Interviewer: How does a nanobody grip a surface where greasy strand residues lie among acidic side chains and loops with exposed backbone? That is the problem at this site on a DUF1934 domain-containing protein from a Clostridiales bacterium.

The target sequence is: MMKDVVISLHSTQNTGTDEEDTIDFSTDGMYTYDGENACITYLESEVTGLTGTRTSVIVMPDRVSVQRDGFITSRMFFMEGEKTSFLYDTPAGTATMSVRARSIKKDFNESGGTLELDYVLDLEHAVVSRNKLRLDIRQIGQ

The starting nanobody is: QVQLVESGGGLVQVGGSLRLSCVVSGSVSIRGFMGWYRQAPGKRREMVADIIVNGRALYAGSVKGRFTISRDNAKKTSYLQMNNVKPEDTGVYYCRLGIFYGYWGQGTQVTVSS

Co-folded model of the target and the binder:
């Protein structure tokens, strides 16, 4: 069943460096859980720098998909210990990106849950950053 | 604290040239995209150009051949060289740093007059 939730996002870019930067962001969104897959959907804001983008995070037993649609269009896949490639589409053109998931931690149920991703991001054959993402999903009124 | 500060905006005649600069300050990586966007009154903000840390540039069709984006990584600065400007190039120009999560400047006005 689709449920209204509060999504708390904590993102750290360039972890462990002098250029480490952290974004904290909370928003309302939608959550579904079918016993195996969790789906989280929300709108980005100025805090994340992606105003006008809808983000869908789909948590499956063997992978996590992060889909962005709007200002940026991309479909990322995270498979623990694997490198995956995807296209980053913009009105001005397309760039190739890759993620290397170092760790995926997830715990979801009917009421919500948590996701933690630790990954390395490459852009056009160059390492860009090592990032950590944490999502906390809590039902509104809880 | 991270700041993106645009400069170089102003009044320019049709067919003229203008160079915008965006200086990134603070402890932040510039390894992603450095980009330029613009917004005319009543319109949505649109991408103008983007440049990857490796130097590969992307351009919106409406500016391709007229605008050139470049970056100086040592100075943490991106540049937008605007040549042969047209009235439709009028708007507020914003610089952006990042890939998904990122930073925006406050914007600089460019006005193209006939």
């Amino acid at each position: 069943m689709m449920k209204d939730v509060v999504i708390s996002l904590h993102s750290t870019q360039n972890t462990g460096t002098d250029e480490e930067d952290t974004i904290d962001f909370s928003t309302d969104g939608m959550y579904t859980y079918d016993g195996e897959n969790a789906c989280i959907t929300y709108l980005e804001s100025e805090v994340t720098g992606l105003t006008g983008t809808r983000t869908s995070v789909i948590v499956m037993p063997d992978r996590v998909s992060v889909q962005r649609d709007g200002f940026i269009t991309s479909r990322m896949f995270f498979m623990e210990g694997e490198k995956t490639s995807f296209l980053y589409d913009t009105p001005a053109g397309t760039a190739t990106m890759s993620v290397r998931a170092r760790s995926i931690k997830k715990d979801f149920n009917e009421s919500g849950g948590t996701l933690e991703l630790d990954y390395v991001l490459d852009l056009e054959h160059a390492v860009v950053s090592r990032n950590k993402l944490r999502l906390d999903i809590r039902q509104i009124g809880q | 604290q991270v700041q993106l500060v645009e400069s170089g905006g102003g009044l320019v005649q049709v067919g003229g040239s203008l160079r915008l600069s965006c200086v990134v300050s603070g402890s932040v990586s510039i390894r992603g995209f450095m980009g330029w966007y613009r917004q005319a009154p009543g319109k949505r903000r649109e991408m103008v150009a983007d440049i990857i840390v490796n130097g590969r540039a992307l351009y919106a069709g409406s500016v391709k051949g007229r605008f050139t984006i470049s970056r100086d990584n040592a100075k943490k600065t991106s540049y937008l060289q605007m040549n042969n400007v047209k009235p439709e190039d009028t708007g507020v120009y914003y610089c952006r740093l990042g890939i998904f999560y990122g930073y925006w400047g406050q914007g600089t006005q460019v006005t193209v007059s006939s």

Designer: It has to cover the nonpolar patches while giving buried polar groups a partner. All the structures and binding effects here are computed, and none has been checked by experiment. Residues are numbered sequentially along each chain, with no antibody scheme.

Interviewer: The first step is Y59M in the binder's CDR2, where the tyrosine only grazes target A92. Should I prioritize it?

Designer: Yes, predicted binding rises, and Y59M enters the working design. M59 forms a backbone-to-backbone hydrogen bond with A92. Since the side chain takes no part in that bond, methionine probably helps indirectly, by letting the main chain settle against the target loop.

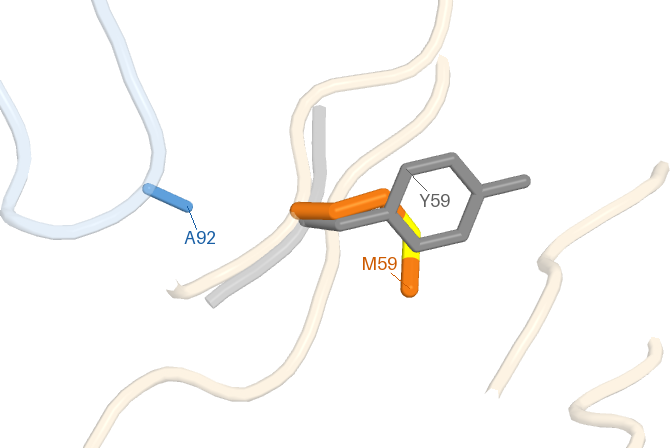
Y59M beside target A92, with the old side chain in gray, the new one in orange and target residues in blue. The close-ups each come from a single predicted structure, whose polar contacts are dashed; only those that persist from model to model count as bonds in the text.

Interviewer: In CDR3, I99 lies against target Y88, M97, L121 and V128, and its backbone hydrogen-bonds to Y88. Is I99V a downgrade?

Designer: No, it is predicted to be a lateral move, so I99 stays. Valine keeps the hydrogen bond and the packing with M97 and L121, while losing that with Y88 and V128. The extra carbon of isoleucine seems dispensable.

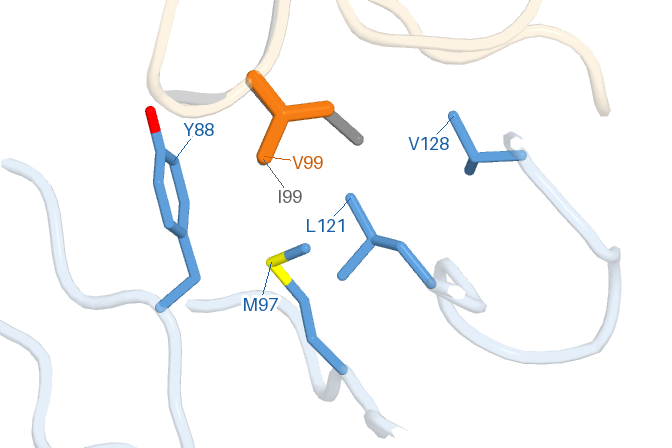
I99V with target Y88, M97, L121 and V128.

Interviewer: CDR2's R56 makes a salt bridge with target E124 and a hydrogen bond to the backbone of T94. With R56T, would the complex be more or less stable?

Designer: Much less stable, by the prediction. Threonine holds no lasting contact with the target. Arginine's long, charged side chain can serve an acid and a backbone carbonyl at once, and a short, neutral one presumably reaches neither.

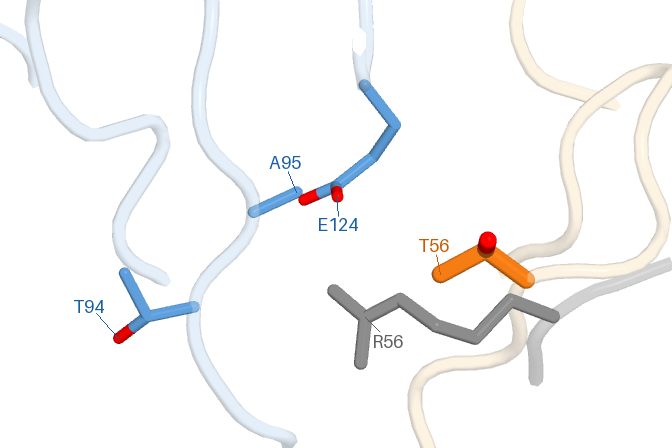
R56T with target T94, A95 and E124.

Interviewer: G102 in CDR3 pairs its backbone with that of target T48. Does G102L outperform the working design?

Designer: No, they are expected to perform alike, and glycine remains. Leucine keeps that bond and adds packing with target G49 and L50, while binder F100 gains target L121. But M59 loses its bond to A92, and both I99's hydrogen bond and F100's packing with Y88 disappear. The gains and losses may cancel.

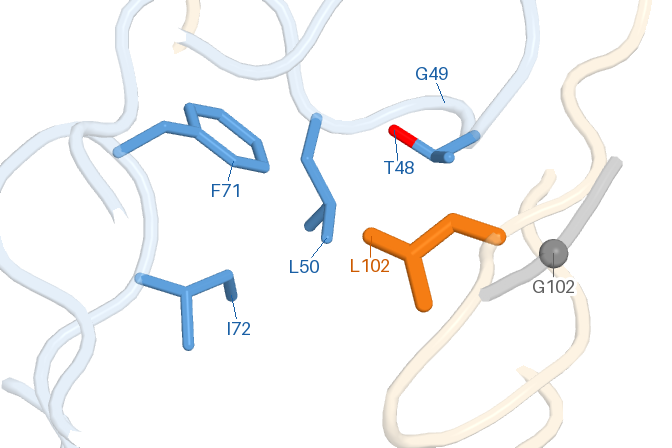
G102L with target T48, G49, L50, F71 and I72.

Interviewer: S27 in CDR1 just brushes target D18 and E19. If the S27R variant were built, would it beat the working design?

Designer: Probably not; the models put them even. Arginine rests against D18 without forming a salt bridge. At what looks like an exposed edge, being near an opposite charge may be worth little.

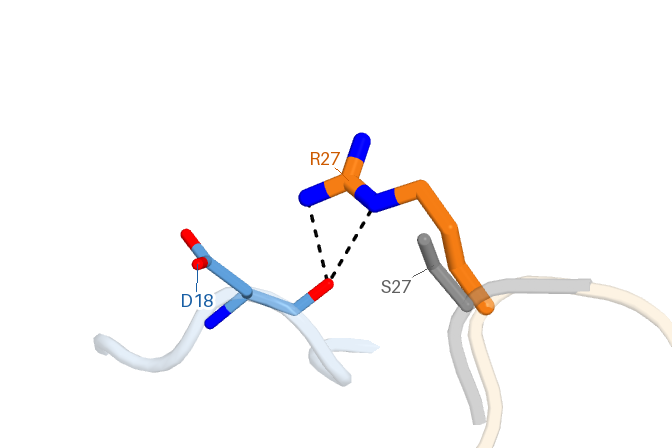
S27R beside target D18.

Interviewer: Does S27K, replacing the same lightly touching serine, strengthen binding?

Designer: No, predicted binding stays about the same, and we keep S27. Lysine also leans on D18, and the backbone bond between binder G102 and target T48 is lost. Neither positive residue seems to draw any benefit from these acids.

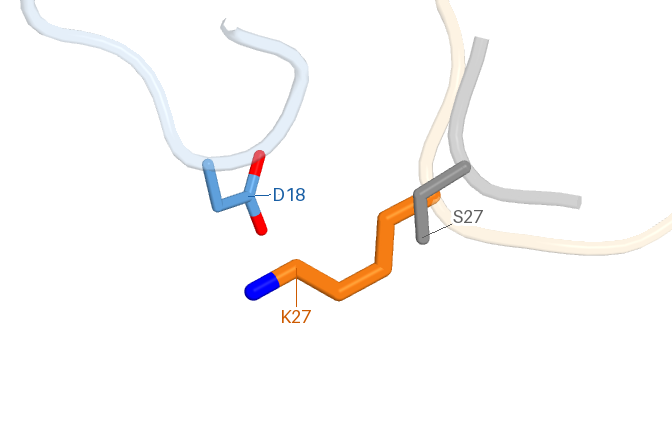
S27K beside target D18.

Interviewer: F33 in CDR1 sits against target Y88 and L123. Should F33Y be high on my list?

Designer: No, put it well down; predicted binding falls sharply. The variant has no reliable modeled placement, so there are no new contacts to read. My inference is that the added hydroxyl crowds a snug nonpolar spot or is buried without a partner.

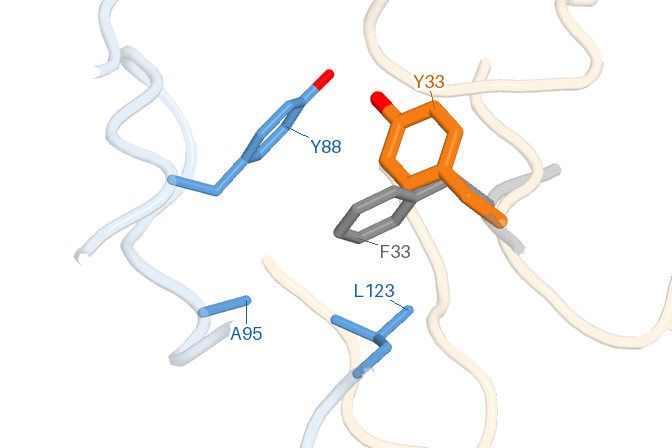
F33Y laid onto the earlier design's pose, with target Y88, A95 and L123.

Interviewer: S29, also in CDR1, touches target E19. Should S29D count as a downgrade?

Designer: Yes, a large one in the prediction. Again, no trustworthy arrangement of the complex emerges. Aspartate would put a larger, negative side chain next to a glutamate, so repulsion is a plausible contributor.

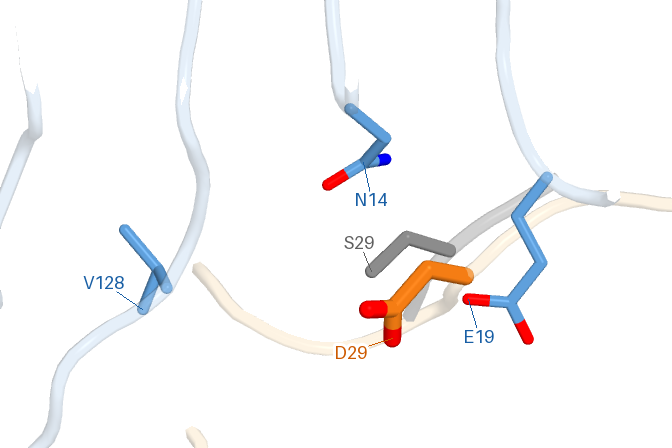
S29D with target N14, E19 and V128.

Interviewer: In CDR3, Y101 contacts target S11, I23, T48 and L50 and hydrogen-bonds to R68. What would Y101G do to the stability of the complex?

Designer: It is predicted to lower it. Glycine only skims T48, G49 and L50. Binder R96 picks up a hydrogen bond to target Y88, but that apparently cannot make up for the space the ring leaves empty.

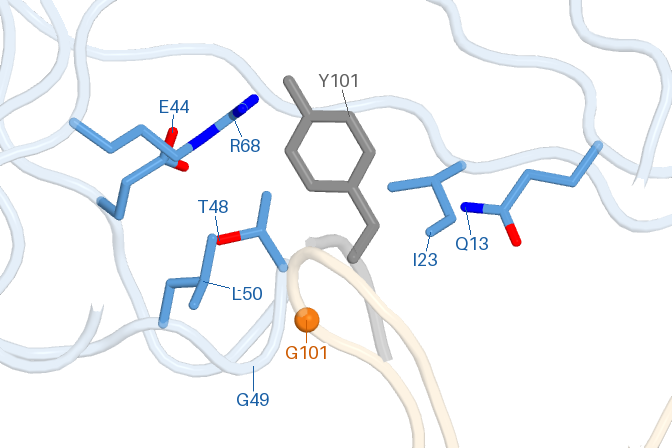
Y101G with target Q13, I23, E44, T48, G49, L50 and R68.

Interviewer: Y101F keeps that ring and removes the hydroxyl, with R68 again among the old partners. Does it outperform the working design?

Designer: No, their computed binding is alike, so tyrosine stays. The binder adopts a different pose, with phenylalanine against target L9, V66 and L133. A ring seems able to find other nonpolar partners, though the shift prevents a clean reading of what the hydroxyl is worth.

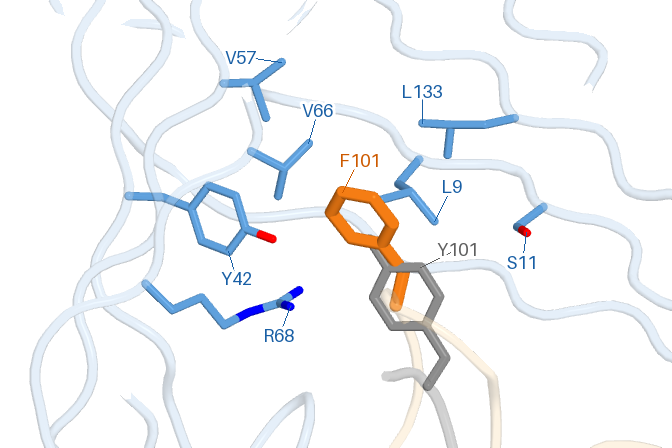
Y101F with target L9, S11, Y42, V57, V66, R68 and L133.

Interviewer: Back to binder S29 and its contact with target E19. Would an S29K variant beat the working design?

Designer: Probably not; it is predicted to fall short. K29 touches E19 and gains a backbone hydrogen bond with it, but no salt bridge. Those contacts don't explain the loss. With both aspartate and lysine unfavorable, size may matter as well as charge.

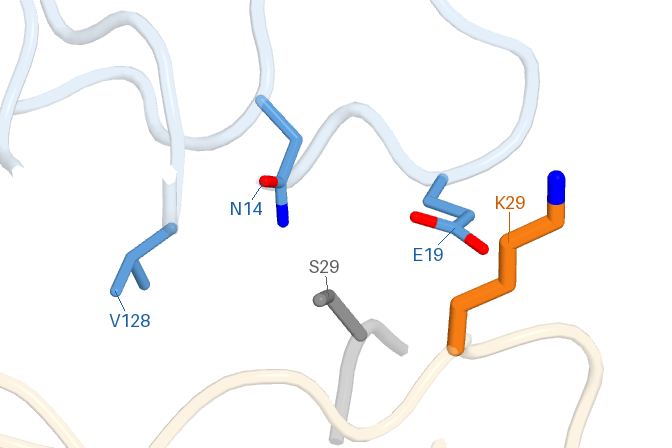
S29K with target N14, E19 and V128.

Interviewer: R31 in CDR1 rests on target V128. Does R31Q tighten binding?

Designer: No, it is expected to stay about level, and R31 is retained. Glutamine rests on V128 too. In this working design, the contact probably relies on the side chain's carbon stem more than its charge.

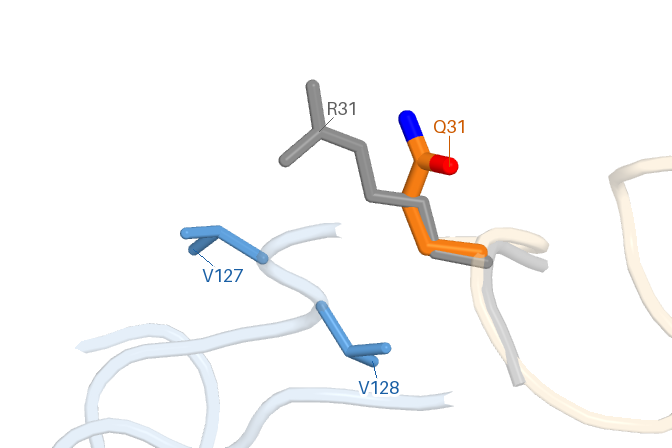
R31Q with target V127 and V128.

Interviewer: F100 in CDR3 nestles among target R68, I72, M76, F86, Y88 and M97. Is F100L one to prioritize?

Designer: There is no particular reason to, as predicted binding is unchanged, so F100 stays. Leucine keeps M76 and otherwise meets target Y119 and L121. This largely hydrophobic pocket appears to accept an aliphatic side chain in place of a ring.

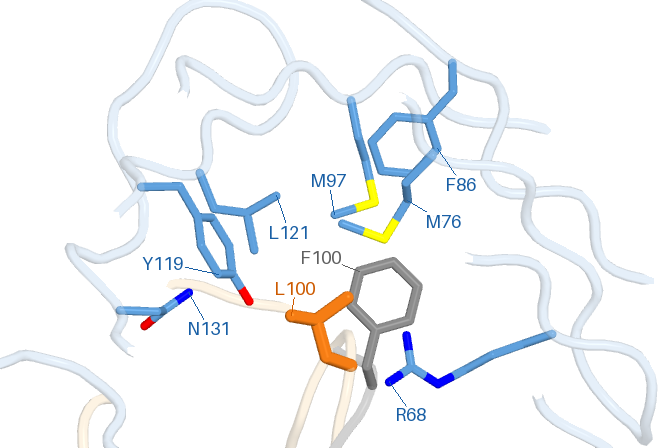
F100L with target R68, M76, F86, M97, Y119, L121 and N131.

Interviewer: Y101W enlarges the ring that touches target S11, I23, T48 and L50 and bonds to R68. Is that a downgrade?

Designer: No, the prediction is essentially a sideways move, and Y101 remains. As with phenylalanine, the pose changes and the ring meets target L9, V66 and L133. Set beside glycine, this suggests that bulk matters more than which aromatic supplies it.

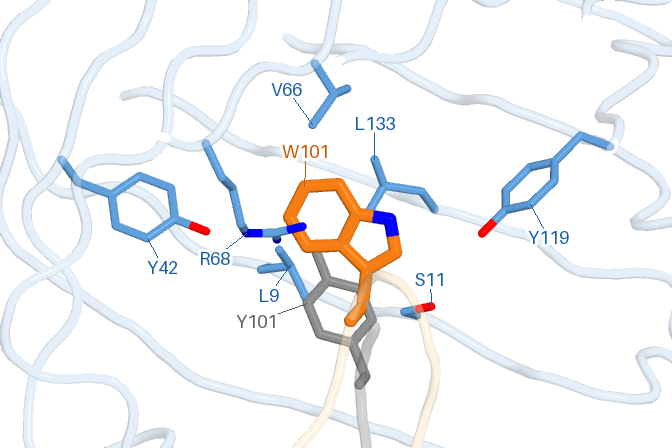
Y101W with target L9, S11, Y42, V66, R68, Y119 and L133.

Interviewer: R96 in CDR3 makes only glancing contact with target G49, L50, F71 and Y88. Would R96F make the complex more or less stable?

Designer: Less stable, according to the models. Phenylalanine finds no persistent partner despite the nonpolar neighbors. So little contact is lost that the cause is unclear; arginine may help support the shape of CDR3.

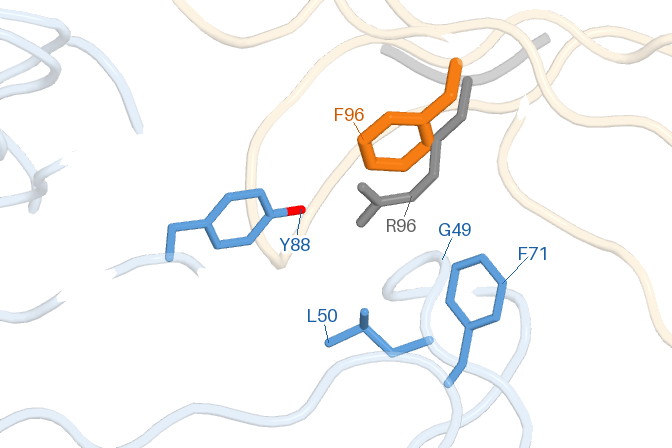
R96F with target G49, L50, F71 and Y88.

Interviewer: S29A removes the hydroxyl from the serine lying against target E19. Does it outperform the working design?

Designer: Yes, it is predicted to, and it joins Y59M in the working design. Alanine still touches E19, while binder R31 gains a salt bridge with E19 and a hydrogen bond to target N14. A small, nonpolar residue may leave the arginine free to engage them, which would fit the losses with the larger aspartate and lysine.

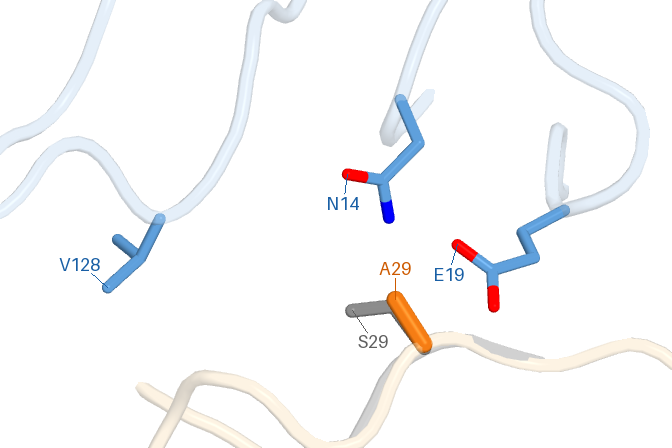
S29A with target N14, E19 and V128.

Interviewer: L58 in CDR2 lies along target A92, G93 and T94. If L58F were built, would it beat the working design?

Designer: Probably not; its modeled binding is weaker, so leucine stays. The ring touches A92, G93 and A95, and neighboring M59 loses its backbone bond to A92. The extra bulk may hold the two main chains apart.

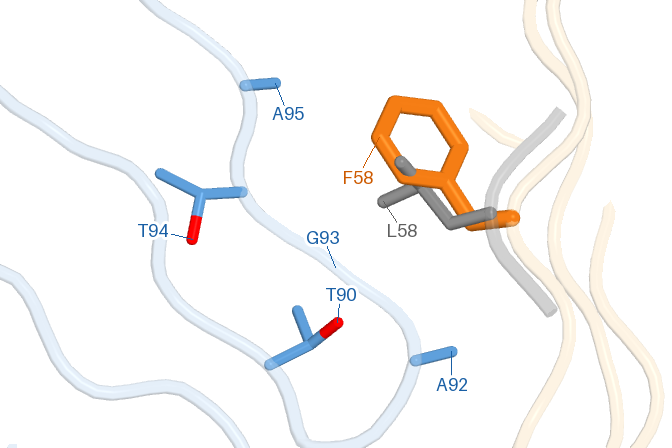
L58F with target T90, A92, G93, T94 and A95.

Interviewer: Which design comes out best overall?

Designer: The one carrying Y59M and S29A. It is predicted to bind far better than the starting nanobody, with moderate confidence in the modeled interface.

Its sequence is: QVQLVESGGGLVQVGGSLRLSCVVSGSVAIRGFMGWYRQAPGKRREMVADIIVNGRALMAGSVKGRFTISRDNAKKTSYLQMNNVKPEDTGVYYCRLGIFYGYWGQGTQVTVSS

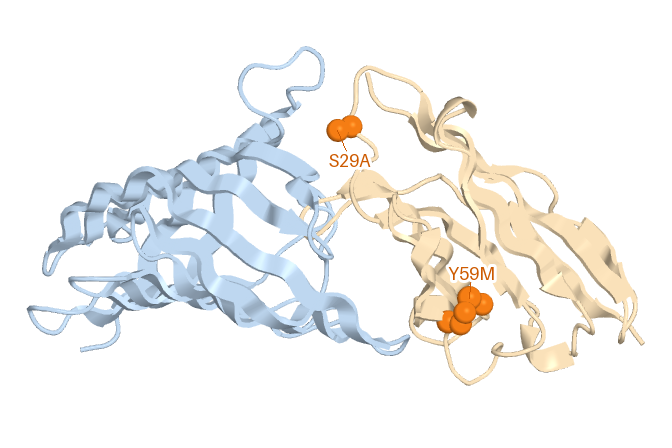
The whole final complex, with the target in pale blue, the binder in pale orange and the side chains that differ from the start as orange spheres.

Interviewer: So what does this target want from a binder?

Designer: The predictions favor a hydrophobic center held by well-placed polar contacts. On the binder, that means phenylalanine at 33 against target Y88 and L123, a branched nonpolar residue at 99, phenylalanine or leucine at 100 and an aromatic at 101. In CDR2 they favor arginine at 56, reaching target E124 and the T94 backbone, with leucine at 58 and methionine at 59 allowing backbone pairing with A92. In CDR1, alanine at 29 goes with R31 engaging target E19 and N14.

They weigh against a hydroxyl on the ring at 33, a short neutral residue at 56, a larger charged one at 29, glycine at 101 and phenylalanine at 58 or 96. Positive charge at 27 and leucine at 102 bring no predicted gain, so a new contact is best judged alongside whatever it disturbs.